The target is a DUF1905 domain-containing protein.

Target sequence: MVFEFNTSIGHNGFMGLIAIPDDVAMQAVQDRVKRVVANLSHKEKEITLYAAISKRHGSYSMMFSKANQKKLEVQQGDTIQVRMQEDTSKYQAPMTEELEAVLLSDYEAYEIFENLLPGKQRNIIFMIYNAKGSQKKVDLALNAMENLKIGNHNPMKFEKLL

Starting minibinder sequence: SEEEIERYIAELKNKLTNLKAIQGYILGRKKAMGYSKERIRRADKSFDDEIEFIILFLEEAERELARARA

The predicted pose of the binder on its target:
């Protein structure tokens, strides 16, 4: 199921939000769609966003970081075009070839990673996805796996072990 | 369709290229990290097994394409 709509960029005091029209949100609920891959367009710029649909203060939205606003060259109040569908990937996050390869090469780390709560898996995947450059992604992934092996499952608390 | 098979083959070839480049870097980093020769050998085997598996899919897809063109 593909959802297409135009909407505005808002803010909740802490981060940017993409408003989701109520009729679109209700259709997503009917289809049991909670997490999405969204293509965002503004003028001639386009980016891909991986996000959860949330309800806050009687309205529906998804988080839209300042980094992504910068990439799309938009700000609060701008109108954007959205085309989105359910994220059906294994982790519902943008898994990278680098992280897959690191996990492939390290069965102990793979088993720990697979047994993490889904939110912790996603946090690690996003940390690596957001890194610029294949070698940086590999280095972060290797360090993440070493942290998992010593019982540190929180990416915000990862120590530099390489 | 022929076009779908061609696209799938291109995706597999790209996956192989990327995996081989990433493999080289990972093994080098693990050696620098002081991983034992046995752990390096096991990681290398995991890459080789995955590469061989992807090649099986590529070979089957290429046979499929040849049949579609006949």
């Amino acid at each position: 199921m593909v959802f297409e709509f135009n909407t505005s960029i808002g803010h909740n005091g802490f981060m940017g939000l993409i408003a989701i029209p109520d009729d679109v949100a209700m259709q997503a609920v009917q289809d049991r769609v909670k997490r999405v891959v969204a293509n965002l367009s503004h003028k001639e710029k386009e980016i891909t966003l991986y996000a959860a649909i949330s309800k806050r203060h009687g309205s529906y939205s998804m988080m839209f970081s300042k980094a992504n606003q910068k990439k799309l060259e938009v700000q609060q109040g701008d109108t954007i075009q959205v085309r989105m569908q359910e994220d059906t990937s294994k982790y519902q996050a943008p898994m990278t070839e680098e992280l897959e390869a690191v996990l492939l090469s390290d069965y102990e780390a793979y088993e720990i990673f697979e047994n993490l709560l889904p939110g912790k898996q996603r946090n690690i995947i996003f940390m690596i996805y957001n890194a610029k450059g294949s070698q940086k992604k590999v280095d972060l992934a290797l360090n993440a796996m070493e942290n998992l092996k010593i019982g540190n499952h929180n990416p915000m608390k990862f120590e530099k072990l390489l | 369709s022929e076009e779908e098979i061609e696209r799938y083959i291109a995706e597999l070839k790209n996956k192989l290229t990327n995996l081989k480049a990433i493999q080289g870097y990972i093994l080098g980093r693990k050696k620098a990290m002081g991983y034992s020769k046995e752990r390096i050998r096991r990681a290398d085997k995991s890459f080789d097994d995955e590469i061989e598996f992807i090649i099986l899919f590529l070979e089957e897809a290429e046979r499929e394409l040849a049949r579609a063109r006949a």

All structures and binding outcomes here are predictions, with no laboratory measurement behind them.

Q: Round 1 makes the substitution R29F in the binder's first helix. How does it compare with the starting design, our first reference?

A: Predicted binding is far weaker, so the reference stays. Binder Arg29 forms a salt bridge with target Asp139 and lies against target Leu142. Phenylalanine is rigid and uncharged and cannot make that bridge, which may account for the loss. The variant cannot be placed reliably on the target, so its contacts are unknown.

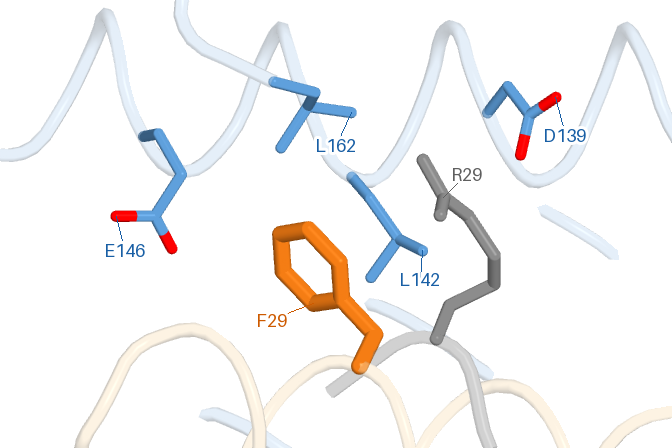
R29F is shown with the old side chain in gray, the new one in orange, and target Asp139, Leu142, Glu146 and Leu162 in blue. Dashes in these pictures mark polar contacts in a single prediction; the text follows the consensus of the predictions, so the two can differ.

Q: What does I22V, also in the first helix, do in round 2?

A: It leaves predicted binding about the same and is not kept. Binder Ile22 rests against target Glu97, Glu98 and Ala101, whereas valine, one carbon smaller, only grazes target Glu98, Ala101 and Ser134. Elsewhere, binder Lys30 meets target Leu142 and binder Tyr35 gains a hydrogen bond to target Asp106, perhaps offsetting the looser fit.

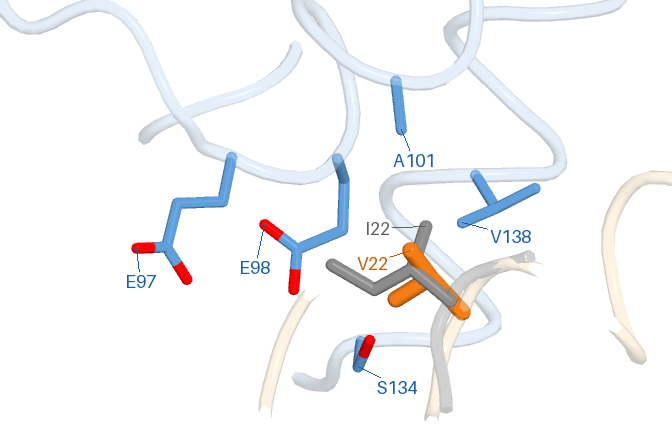
I22V is shown with target Glu97, Glu98, Ala101, Ser134 and Val138.

Q: Round 3 tries F47D in the second helix. What follows?

A: Predicted binding hardly changes, and the reference stands. Binder Phe47 covers target Ala101, Leu104 and Ser105, while aspartate finds no lasting partner. The binder shifts, separating its Asn18 from target Glu97 and its Ile22 from target Ala101. New hydrogen bonds may compensate: binder Lys30 bonds to target Ser105, and the backbones of binder Ala43 and target Tyr107 pair up.

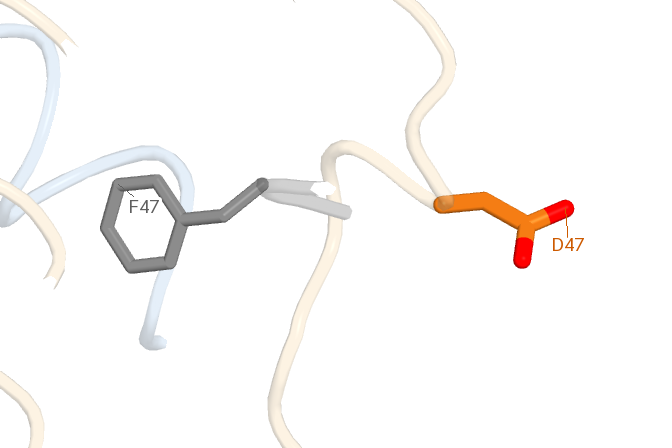
F47D is shown with the old binder overlaid on the new pose and no target residue near enough to draw.

Q: How does the design fare in round 4, with I26M in the first helix?

A: The substitution makes predicted binding much weaker and is dropped. Binder Ile26 sits on a hydrophobic patch formed by target Ala101, Val102 and Val138. Methionine is also nonpolar, but longer, unbranched and more flexible, so the patch may depend on shape as well as hydrophobicity. No dependable model of the new complex is available to check this.

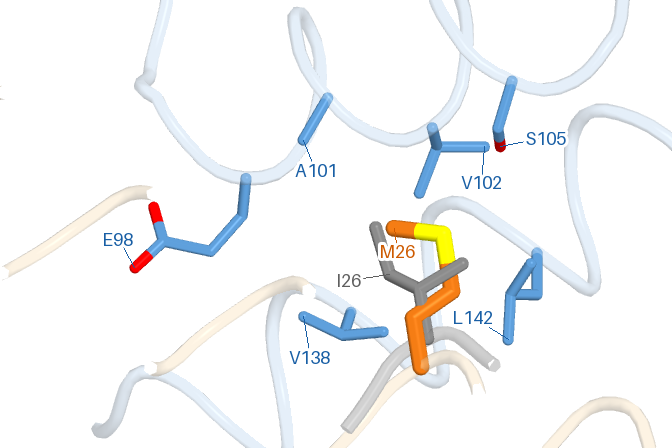
I26M appears among target residues including Ala101, Val102, Val138 and Leu142.

Q: Round 5 places N18Y earlier in the same helix. What is the effect?

A: Predicted binding is essentially level, so asparagine stays. Binder Asn18 touches target Glu97 and hydrogen-bonds to it. Tyrosine still touches that residue but bonds to the backbone of target Glu98, plausibly an even trade. The pose also moves, with gains such as a salt bridge from binder Arg39 to target Glu146, and losses such as the contact of binder Ile26 with target Val138.

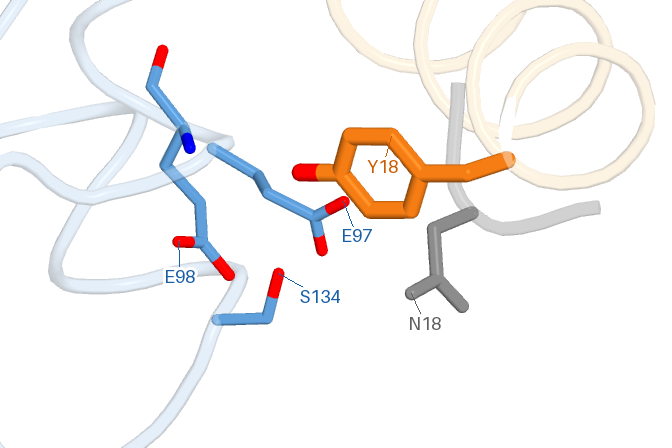
N18Y is drawn beside target Glu97, Glu98 and Ser134.

Q: What comes of K30Y, in the first helix, in round 6?

A: Predicted binding is far stronger, and this variant becomes the reference. Binder Lys30 forms a salt bridge with target Asp106. Tyrosine gives that up, hydrogen-bonds to target Ser105 and lies against both Ser105 and Leu142 of the target. A ring with a polar tip seems well suited to this mixed surface. Target Asp106 finds a new partner in binder Arg39, and binder Phe53 meets target Ser54, although binder Ile22 loses touch with target Ala101.

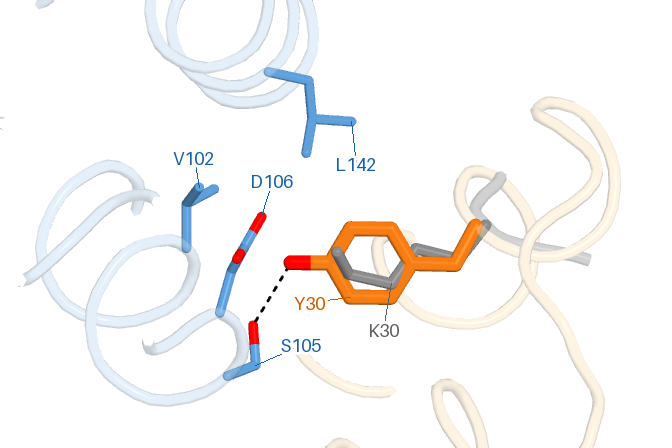
K30Y is shown with target Val102, Ser105, Asp106 and Leu142, the old binder overlaid on the new pose.

Q: Round 7 adds R42H, in the second helix, to the K30Y reference. How does it compare?

A: There is no real change in predicted binding, and arginine is retained. Either side chain leans on target Phe14, suggesting that this contact does not need arginine's length or full charge. Binder Asp49 also gains a contact with target Arg56 and a hydrogen bond to the backbone of target His57, without evident benefit.

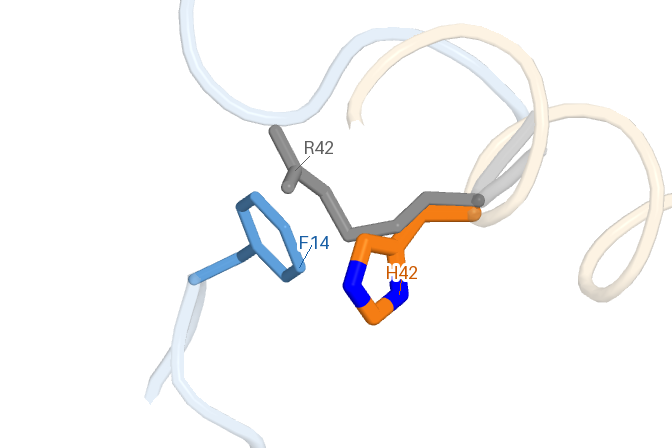
R42H is drawn next to target Phe14.

Q: Round 8 returns to the first helix with I22L. What happens?

A: The result is stronger predicted binding, making I22L+K30Y the reference. With Tyr30 in the binder, its Ile22 reaches only target Glu97 and Glu98. Leucine keeps both and restores the contact with target Ala101. It is the same size as isoleucine but branches farther from the backbone, which probably fits this spot better. Valine, which branches like isoleucine, gives no gain in round 2, though on a different reference.

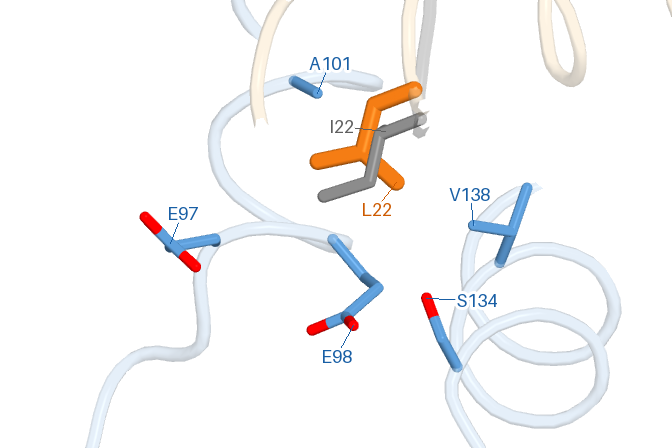
I22L appears with target Glu97, Glu98, Ala101, Ser134 and Val138.

Q: What does A32E, near the end of the first helix, do in round 9?

A: Predicted binding stays about where it is, and the substitution is left out. Neither alanine nor glutamate makes a persistent contact with the target here, so the added charge presumably has little to act on.

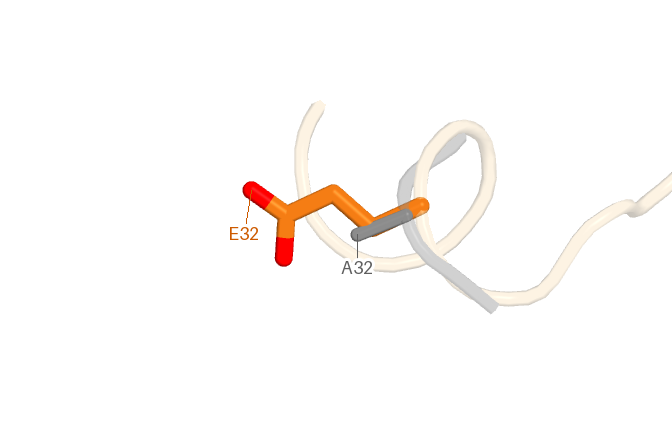
A32E is shown with no target residue close enough to draw.

Q: Round 10 reverses a charge in the second helix with R39E. What is the outcome?

A: Little changes in predicted binding, so the reference holds. Binder Arg39 forms salt bridges with target Asp106 and Glu108, but also sits near the positive charge of target Lys149. Glutamate engages none of them steadily. Losing attraction and repulsion together may come out even, and a new hydrogen bond from binder Ser46 to the backbone of target Leu104 could also contribute.

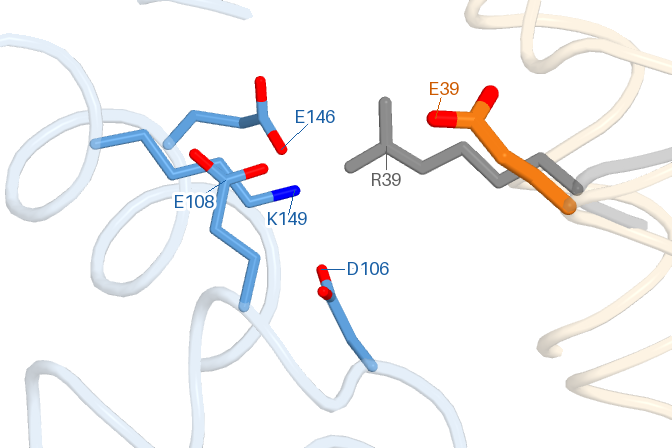
R39E is drawn with target Asp106, Glu108, Glu146 and Lys149.

Q: In round 11, the second helix takes A43P. How does the design respond?

A: Far weaker binding is predicted, and alanine stays. Binder Ala43 sits against target Ser105, whereas proline meets target Tyr107 in a shifted pose. Binder Asn18 loses its hold on target Glu97, and binder Tyr30 loses its hydrogen bond to target Ser105. New contacts from binder Tyr35 and Arg42 do not make up the difference. Proline lacks the backbone amide hydrogen that a helix uses, so it probably distorts the helix and unsettles the wider interface.

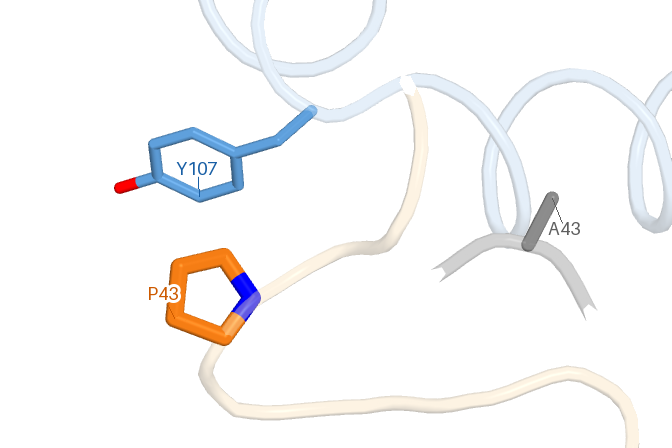
A43P is shown beside target Tyr107, with the old binder superimposed on the new pose.

Q: What about S46A, a turn farther along that helix, in round 12?

A: Predicted binding is comparable, and the substitution is not carried forward. Alanine touches target Leu104 just as serine does, so the hydroxyl appears dispensable. The salt bridge from binder Arg39 to target Glu108 disappears at no apparent cost.

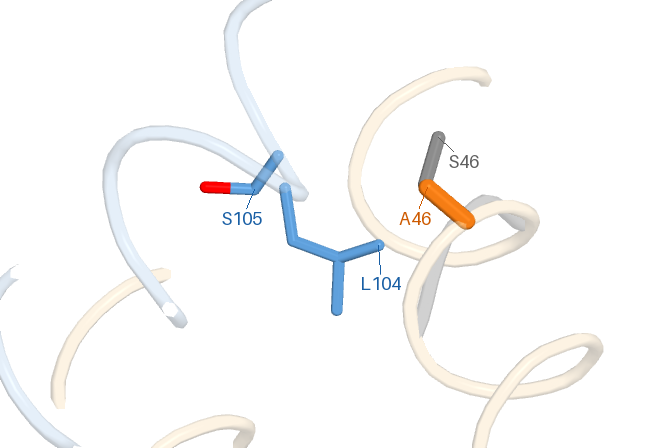
S46A appears beside target Leu104 and Ser105.

Q: Round 13 tests R39D in the second helix. Where does it land?

A: It is roughly tied with the reference in predicted binding and is not adopted. Like glutamate, aspartate has no stable target contact, giving up the bridges to target Asp106 and Glu108 along with the unfavorable approach to target Lys149. Both acidic variants suggest that binder Arg39 contributes little on balance.

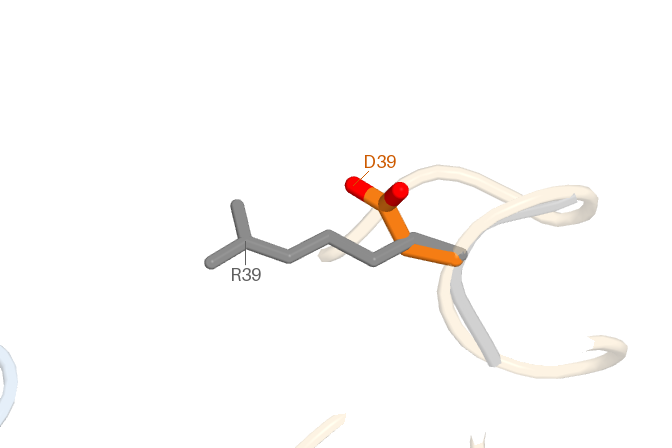
R39D is shown with the old binder laid over the new pose and no target residue within drawing range.

Q: Round 14 makes the same kind of swap in the first helix, R29D. What results?

A: Predicted binding is weaker, so arginine remains. Aspartate still touches target Leu142, but the salt bridge to target Asp139 gives way to two negative charges close together. Since phenylalanine also fares poorly here, the positive charge facing target Asp139 is probably what matters. Compare binder position 39: salt bridges can differ greatly in their predicted worth.

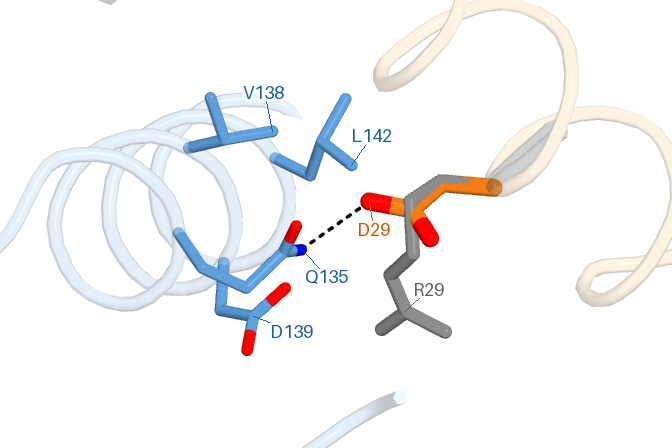
R29D is drawn with target Gln135, Val138, Asp139 and Leu142, the old binder overlaid on the new pose.

Q: In round 15, Y30F removes a hydroxyl from the first helix. What does that do?

A: It weakens predicted binding, and tyrosine is kept. Phenylalanine still lies against target Ser105 and Leu142 but cannot hydrogen-bond to the serine, which suggests that the hydroxyl adds something beyond the ring. Other changes may share the responsibility. Binder Met33 leaves target Glu146, binder Tyr35 loses its hydrogen bond to target Lys149, and binder Arg39 trades a bridge with target Glu108 for one with target Glu146.

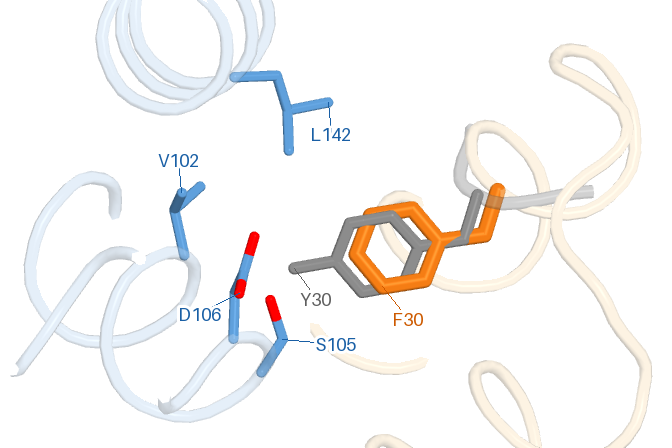
Y30F is shown with target Val102, Ser105, Asp106 and Leu142.

Q: Round 16 puts S46F in the second helix. How does it compare?

A: Binding is predicted to be weaker, leaving the reference unchanged. Binder Ser46 touches target Leu104, and phenylalanine reaches target Ser105 as well. However, packing is lost between binder Asn18 and target Glu97, binder Leu22 and target Ala101, and binder Tyr30 and target Ser105. New hydrogen bonds, from binder Tyr30 to the backbone of target Val102 and from binder Tyr35 to target Asp106, are not enough to compensate. As alanine is tolerated here, the ring's bulk is the likely problem.

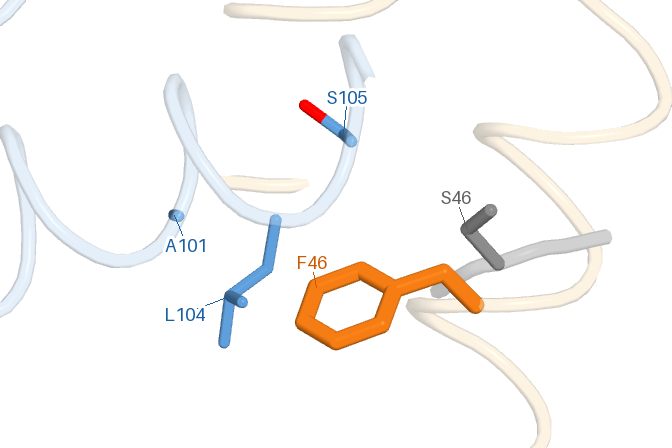
S46F appears with target Ala101, Leu104 and Ser105.

The best design of the series is I22L+K30Y, with a confidently modelled interface and far stronger predicted binding than the start.

Final sequence: SEEEIERYIAELKNKLTNLKALQGYILGRYKAMGYSKERIRRADKSFDDEIEFIILFLEEAERELARARA

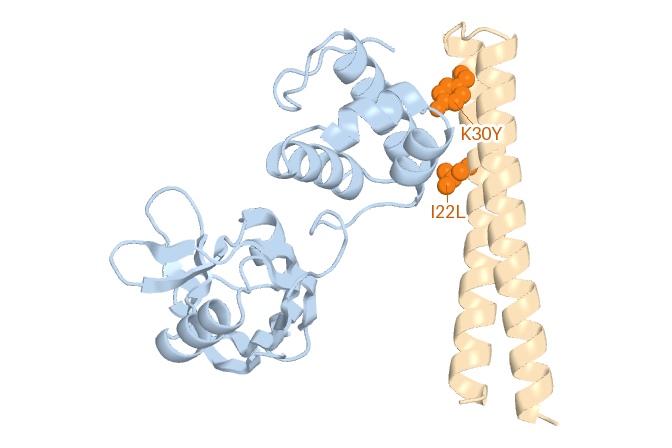
The whole final complex is shown with the target in pale blue, the binder in pale orange, and the side chains of I22L+K30Y as orange spheres.

The predictions favor a binder whose first helix combines closely fitted nonpolar side chains with well-placed polar groups. That means leucine at position 22 to reach target Ala101, and isoleucine at 26 on target Ala101, Val102 and Val138. It also means arginine at 29 opposite target Asp139, and tyrosine at 30, with its ring on target Leu142 and its hydroxyl bonded to target Ser105. Binder Tyr25, Met33, Tyr35 and Glu50 also contact the target, but no round tests what they need.

The binder is more permissive at positions 18, 32, 39, 42 and 47, where the substitutions tried make little predicted difference, although those at 18 and 47 move the pose. Facing target Leu104 and Ser105, the predictions favor keeping binder alanine at 43 and a small residue, serine or alanine, at 46. They argue against methionine at 26, phenylalanine or aspartate at 29, loss of the hydroxyl at 30, proline at 43 and a bulky ring at 46.